# Fitting a nanobody to a Pam3 plug gp18 domain protein

The target is a cyanophage baseplate Pam3 plug gp18 domain-containing protein from Gallibacterium, and the sequence here may be just one of its domains.

Target sequence: MAIYSIPLKATPNQELIVNLGNQNIGITLITRNNNSLYISVTADSETIINNRICRANQPLIDAQYKPINGELMIVDKLGDADPVWQDLNSRYILYWIDKDEF

Starting binder, a 123-residue nanobody: QVQLQESGGGLVQAGGSLRLSCTASGRSISDYDVGWFRQAPGKDREFVAAIMVGGILTDNAGSVKGRFTISRDNAKNTVYLQMNSLKPEDTAVYYCAAGEVFEARSLSEYDYWGQGTQVTVSS

Folding the sequences together gives this model.
């Protein structure tokens, strides 16, 4: 399975589209009142997940049956703390992991 | 800038094991994604395995999946490649590489390379 990094901005809210897994992957990150980060994901304009809380170091999508050709994970370089927008693309790196085709 | 030095190569019988080490100096290896690549005589350098920052995400080429395990020990500033069930076709010079990569399997995205260590697997 191939692994790719996805560059982010250190902003409270952002939206981006990246071509990964032969799909146009839409990613929306929103910070809520408690400084918790939430993610929504589309694949070729179809909703995959909507407003799911980001936990570090574990799968963000975690759904084998959905029509998306990969998984997303935010990795904490320093430990196991959940991401905050201030440290995106420095302490916290967003990765895409292609699904195994075999 | 980071300097990488591989070690642990040598001659081993088919079915045997070796553990390669990639030790960094100049900067902490913990800042980088690290990959192992290999080049057999007359062949292009090919991806073997990678470990991303944080040490949680790893990737193995299909030809070594289940036999090779990549790991990191940031306290020793070292990345390891444990190679089990070695086959003659694993014979190659093994290179450690480090970088902040977009695509973990792409050798062109790794900025820092070691000089390589020879692994020879006899039948």
């Amino acid at each position: 399975m191939a692994i790719y990094s996805i560059p982010l901005k250190a902003t409270p809210n952002q939206e981006l589209i990246v071509n990964l897994g032969n799909q146009n992957i839409g990613i929306t990150l929103i910070t809520r009142n408690n400084n918790s980060l939430y993610i929504s994901v589309t694949a070729d304009s179809e909703t995959i997940i909507n407003n799911r809380i980001c936990r570090a170091n574990q799968p963000l999508i975690d759904a084998q049956y959905k029509p998306i050709n990969g998984e997303l994970m935010i990795v904490d370089k320093l430990g196991d703390a959940d991401p905050v927008w201030q440290d995106l693309n420095s302490r916290y790196i967003l990765y895409w992991i292609d699904k195994d085709e075999f | 800038q980071v300097q990488l030095q591989e070690s642990g190569g040598g001659l081993v019988q088919a079915g045997g094991s070796l553990r390669l080490s990639c030790t960094a100096s100049g900067r902490s290896i913990s800042d980088y994604d690290v990959g192992w690549f290999r080049q057999a005589p007359g062949k292009d350098r090919e991806f073997v395995a990678a470990i991303m920052v944080g040490g949680i995400l790893t990737d193995n080429a299909g030809s070594v999946k289940g036999r090779f395990t990549i790991s990191r020990d940031n306290a020793k500033n070292t990345v390891y490649l444990q190679m089990n069930s070695l086959k003659p076709e694993d014979t190659a010079v093994y290179y450690c590489a480090a970088g902040e990569v977009f695509e973990a399997r792409s050798l062109s995205e790794y900025d820092y390379w070691g000089q390589g260590t020879q692994v020879t697997v006899s039948s």

The site includes the target's N-terminal strand (I3, Y4, S5), a largely hydrophobic strand surface (M73, V75, I93, Y95, I97) and loop residues such as M1, A2 and K77. Numbering runs sequentially along each chain and follows no antibody scheme.

All structures and binding outcomes here are computer predictions, with nothing measured. Each mutant carries substitutions in the nanobody and is compared with the baseline, the best design so far.

## The binding loops at the N-terminal strand and Y95

Q: With F102→D in CDR3, does the nanobody hold onto the target as well as before?

A: No, it is predicted to hold less well. F102 rests against target Y4 and hydrogen-bonds to target S5, backbone to backbone. The mutant cannot be placed reliably, but a short, acidic side chain is plausibly a poor neighbor for the target's ring.

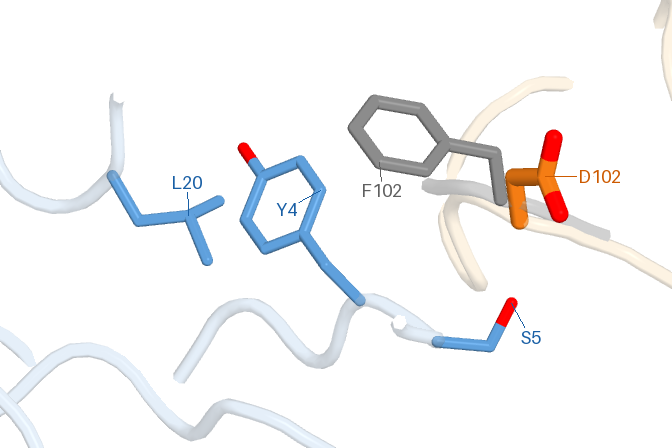
F102→D near target Y4, S5 and L20, with the old side chain gray, the new one orange and the target blue. Here and below, any dashes link polar atoms that lie close in one sampled model; only those that persist from model to model count as bonds in the text.

Q: Does E103→N, next along CDR3, disrupt association?

A: No, predicted association is essentially unaffected. Either residue lies against target Y4, suggesting that this contact needs no charge. Binder D59 loses its hydrogen bond to the target M1 backbone at no evident cost. The baseline keeps E103.

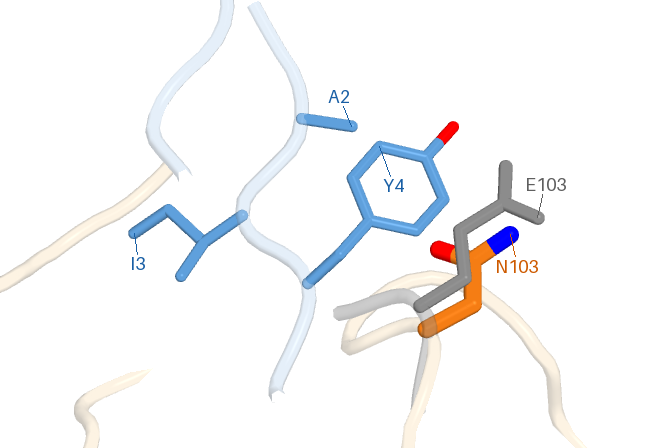
E103→N beside target A2, I3 and Y4.

Q: Does binding get better or worse with D31→V and D33→N in CDR1?

A: Much worse, the prediction says, and no dependable arrangement emerges. In the baseline, D31 only grazes target K77, while D33 hydrogen-bonds to target Y95. A neutral amide may accept that bond less well than a carboxylate, though the two substitutions' effects cannot be separated.

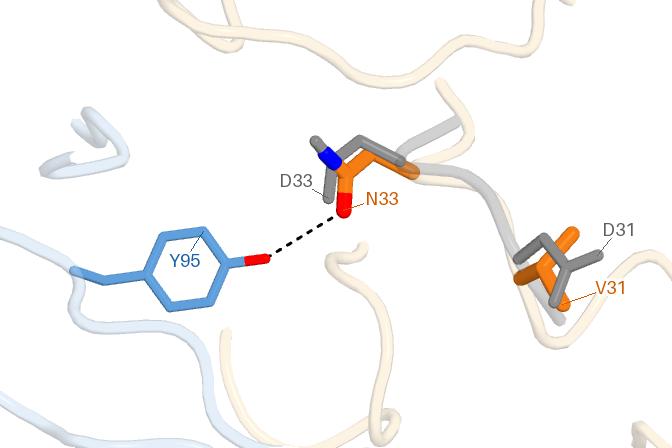
D31→V and D33→N, shown with target Y95.

Q: If we introduce A104→P in CDR3, should we expect improvement?

A: No, expect a steep decline. A104 touches target I3, and their backbones share a hydrogen bond. Proline lacks an amide hydrogen and restricts the chain, so it probably spoils this strand-like pairing. The mutant's own position is uncertain.

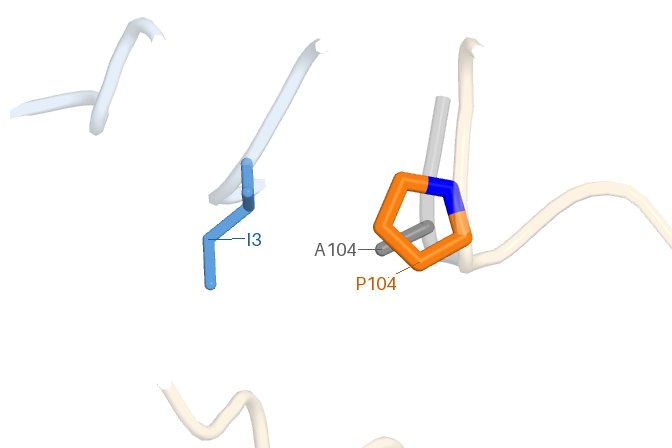
A104→P next to target I3.

## CDR2 and the hydrophobic surface

Q: Does L57→T make the binder stick better?

A: No, predicted binding is far worse, with no trustworthy placement. L57 nestles among target I3, M73, V75, Y95 and I97. Shorter and more polar, threonine likely leaves this greasy patch poorly covered.

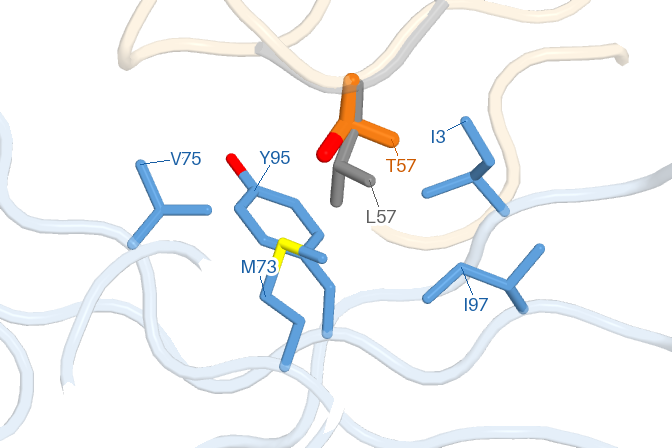
L57→T overlaid on the baseline pose, with target I3, M73, V75, Y95 and I97.

Q: Would G54→D make the complex more or less stable?

A: Far less stable, as modelled. G54 just brushes target V75 and D76. Aspartate could crowd this spot, repel target D76 or strain a turn that needs glycine. Without a reliable mutant structure, these explanations remain open. The starting design is still the baseline.

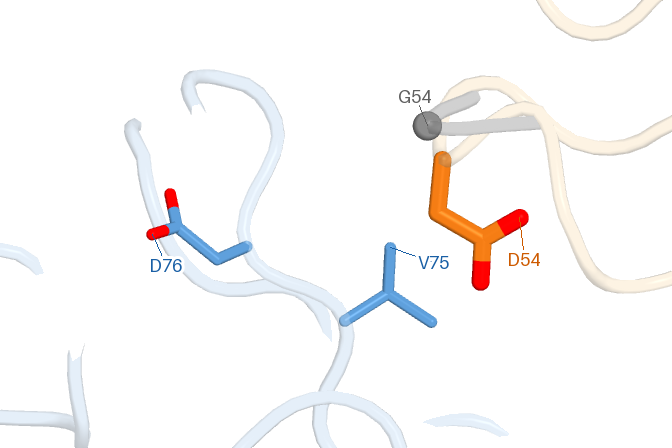
G54→D overlaid on the baseline pose, near target V75 and D76.

## CDR3 along the strand, and CDR1 at Y95

Q: With F102→Y and L107→Q in CDR3, does the nanobody hold on as well?

A: Yes, and it is predicted to hold even better. Y102 preserves phenylalanine's contact with target Y4 and its backbone bond to target S5. Neither residue at 107 contacts the target consistently. Both substitutions add polarity, but the contacts do not explain the gain or show which is responsible. Both enter the baseline.

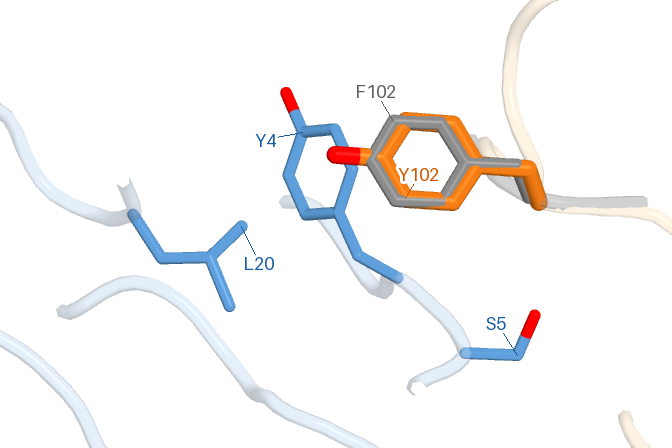
F102→Y beside target Y4, S5 and L20.

Q: Does A104→S disrupt association?

A: No, association is predicted to improve. Serine retains alanine's packing and backbone pairing with target I3 and adds a side-chain hydrogen bond to that residue's backbone. Binder R105 also settles against target A2. The small hydroxyl seems to reinforce the pairing without crowding it. S104 is carried forward.

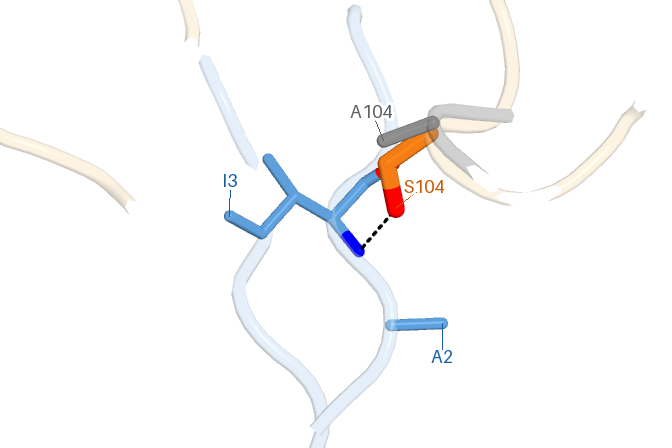
A104→S with target A2 and I3.

Q: Does binding get better or worse with D33→Y in CDR1 and V101→P in CDR3?

A: Much worse, by prediction. Y33 leans on target Y95 but loses the hydrogen bond that D33 makes to it. P101 only skims target S5, where V101 forms a backbone hydrogen bond. Binder R105 gains contact with target M1, but added packing apparently cannot replace the polar bonds. The pair is dropped.

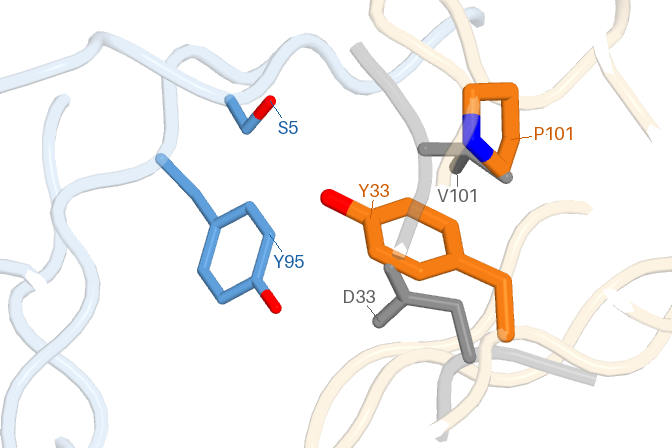
D33→Y and V101→P with target S5 and Y95.

Q: Should we expect improvement from Y102→W?

A: No, expect a decline. Like tyrosine, tryptophan contacts target Y4 and S5 and keeps the backbone bond, and it also reaches target P7. These contacts leave the decline unexplained, although the bulkier ring may fit awkwardly. Y102 stays.

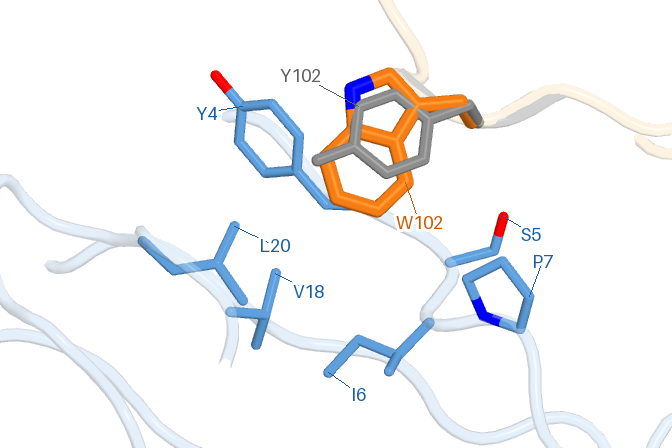
Y102→W among target Y4, S5, I6, P7, V18 and L20.

Q: Does V101→P alone make the binder stick better?

A: Yes, it improves predicted binding and joins the baseline. The backbone hydrogen bond to target S5 survives, as proline's carbonyl can still accept one, and binder V53 gains contact with target I93. Proline may steady CDR3 in a suitable shape. The earlier pair's loss therefore points to D33→Y, alone or through its combination with proline.

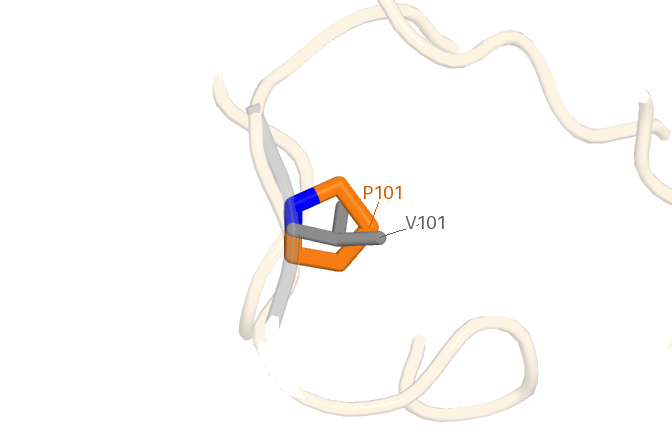
V101→P, with no target residue near enough to draw.

## CDR2 and its neighboring loops, from M1 to K77

Q: With V53→L and L57→R in CDR2, does the nanobody hold on as well?

A: No, its predicted hold is far weaker, and its placement is uncertain. In the baseline, V53 meets target K77, I93 and Y95, while L57 covers target I3, M73, Y95 and I97. Burying arginine's charge there is probably costly, but the larger leucine at 53 may contribute.

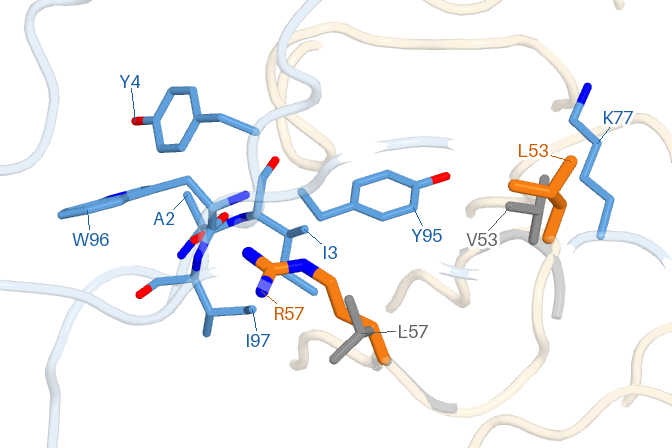
V53→L and L57→R overlaid on the baseline pose, with target residues including I3, K77, Y95 and I97.

Q: Does M52→W in CDR2 disrupt association?

A: Yes, severe disruption is predicted. Flexible M52 fits against target I3 and Y95, where a broad, rigid indole may lack room. No convincing complex emerges to confirm this.

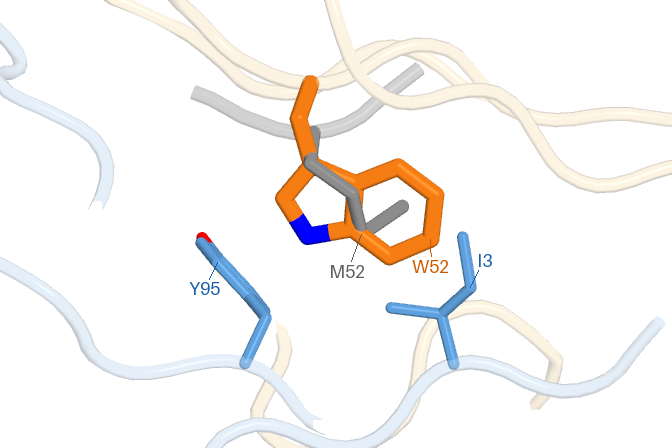
M52→W beside target I3 and Y95.

Q: Does binding get better or worse with Y102→K in CDR3?

A: Most likely neither, according to the prediction. The backbone bond to target S5 persists, although binder V53 loses touch with target I93. An aromatic ring thus appears dispensable at 102, and the main chain may matter more. The baseline retains tyrosine.

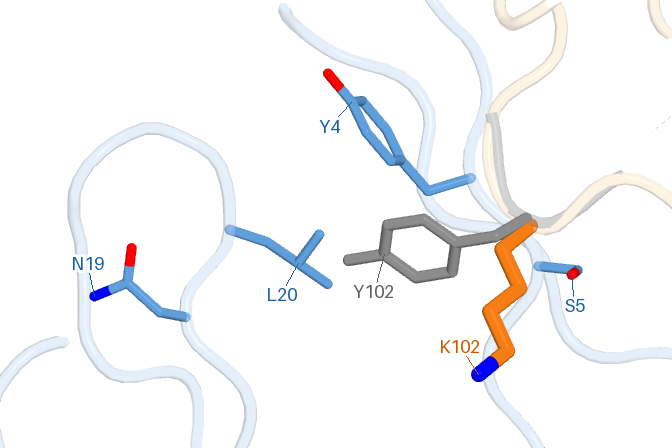
Y102→K near target Y4, S5, N19 and L20.

Q: If we introduce D59→W in CDR2, should we expect improvement?

A: No, expect a large decline. D59 hydrogen-bonds to the target M1 backbone and touches target I3. Tryptophan instead spreads over target M1, A2 and I3, and the nanobody shifts. Binder D31 gains a salt bridge to target K77, and P101 meets target I93. However, Y102 and S104 lose their backbone bonds to the target strand, and E103 leaves target Y4. Losing the strand pairing probably outweighs the gains.

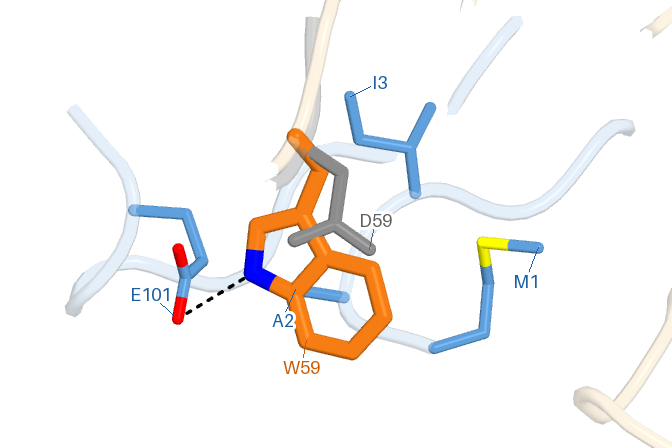
D59→W with target M1, A2, I3 and E101.

Q: Do D31→W in CDR1 and S104→Q in CDR3 make the binder stick better?

A: No, computed binding is worse. W31 makes fuller contact with target K77 than aspartate does. Q104 keeps the packing and backbone pairing with target I3 but lacks serine's side-chain bond. Binder L57 also loses target I3, and D59 loses its bond to target M1. Glutamine may be too long here, though neither substitution is tested alone.

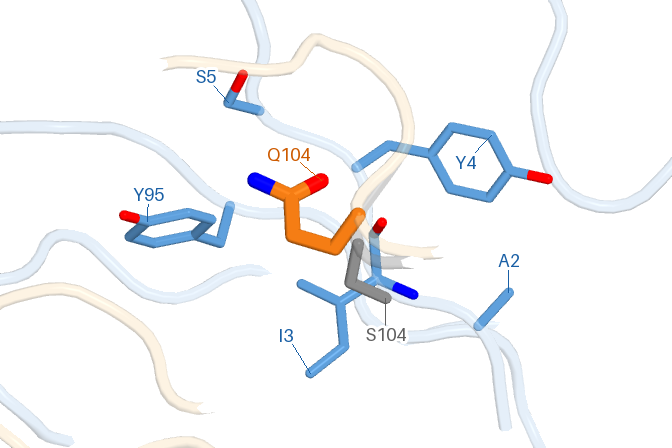
S104→Q near target A2, I3, Y4, S5 and Y95.

Q: Would M52→L with V53→E make the complex more or less stable?

A: Much less stable, as computed. L52 retains methionine's contacts with target I3 and Y95. E53 forms a salt bridge with target K77 but gives up valine's contacts with target I93 and Y95. The hydrogen bonds from binder D33 to target Y95 and from D59 to target M1 also vanish. The charge pair seems poor compensation, although either substitution could cause the damage.

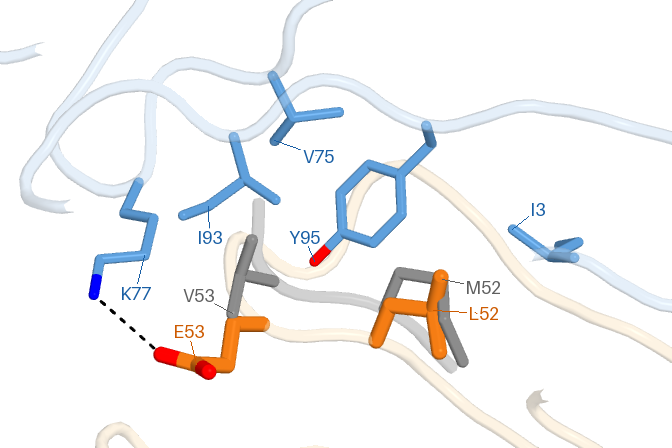
M52→L and V53→E among target I3, V75, K77, I93 and Y95.

Q: Would M52→I with Y102→R make the complex more or less stable?

A: Less stable, in the prediction. I52 still touches target I3 and Y95, while R102 keeps the backbone bond to target S5 and reaches target P7. Yet binder D33 loses its bond to target Y95, and V53 parts from target I93 and Y95. Branching at 52 might displace these neighbors, but arginine's share is unknown. Neither substitution is kept.

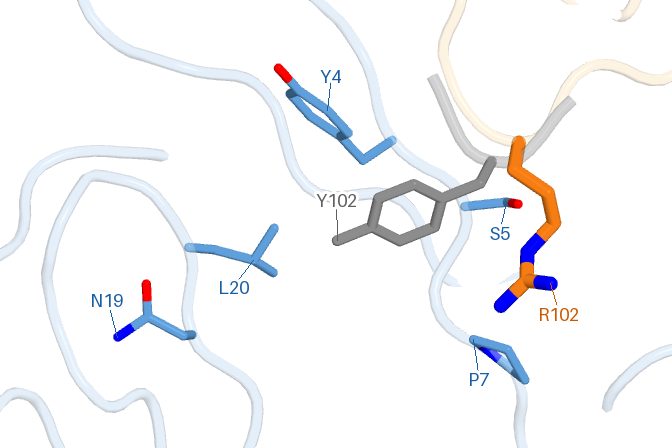
Y102→R with target Y4, S5, P7, N19 and L20.

## The whole interface

The best design carries V101→P, F102→Y, A104→S and L107→Q, and is predicted to bind far better than the start, through a confidently modelled interface.

Final sequence: QVQLQESGGGLVQAGGSLRLSCTASGRSISDYDVGWFRQAPGKDREFVAAIMVGGILTDNAGSVKGRFTISRDNAKNTVYLQMNSLKPEDTAVYYCAAGEPYESRSQSEYDYWGQGTQVTVSS

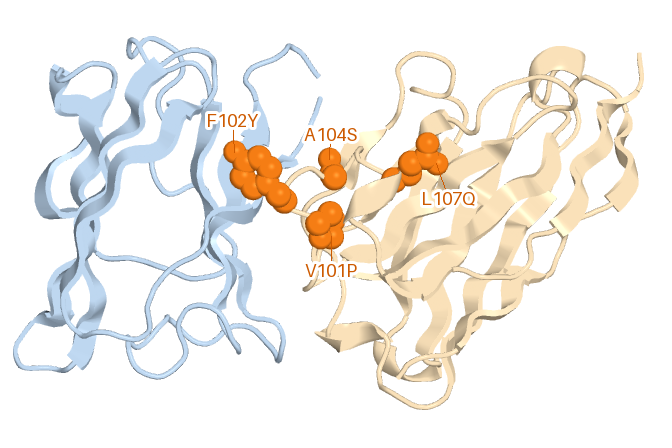
The final complex, with the target pale blue, the binder pale orange and side chains that differ from the start as orange spheres.

The predictions favor a CDR3 that pairs with the target's N-terminal strand through the backbones of binder residues 102 and 104. Proline suits 101, and a small hydrogen-bonding serine suits 104, where proline fares very badly. Position 102 accepts tyrosine or lysine, while aspartate and tryptophan are disfavored. Position 103 contacts target Y4 with or without a charge.

On the hydrophobic surface, the predictions favor the original CDR2 side chains: flexible M52, compact V53 and nonpolar L57, with glycine at 54. They also favor keeping D33 bonded to target Y95 and the small D59 beside the target's N terminus. They argue against tryptophan at 52 or 59, aspartate at 54 and polar side chains at 57, and against new contacts gained at the expense of the strand pairing or the fit around target Y95.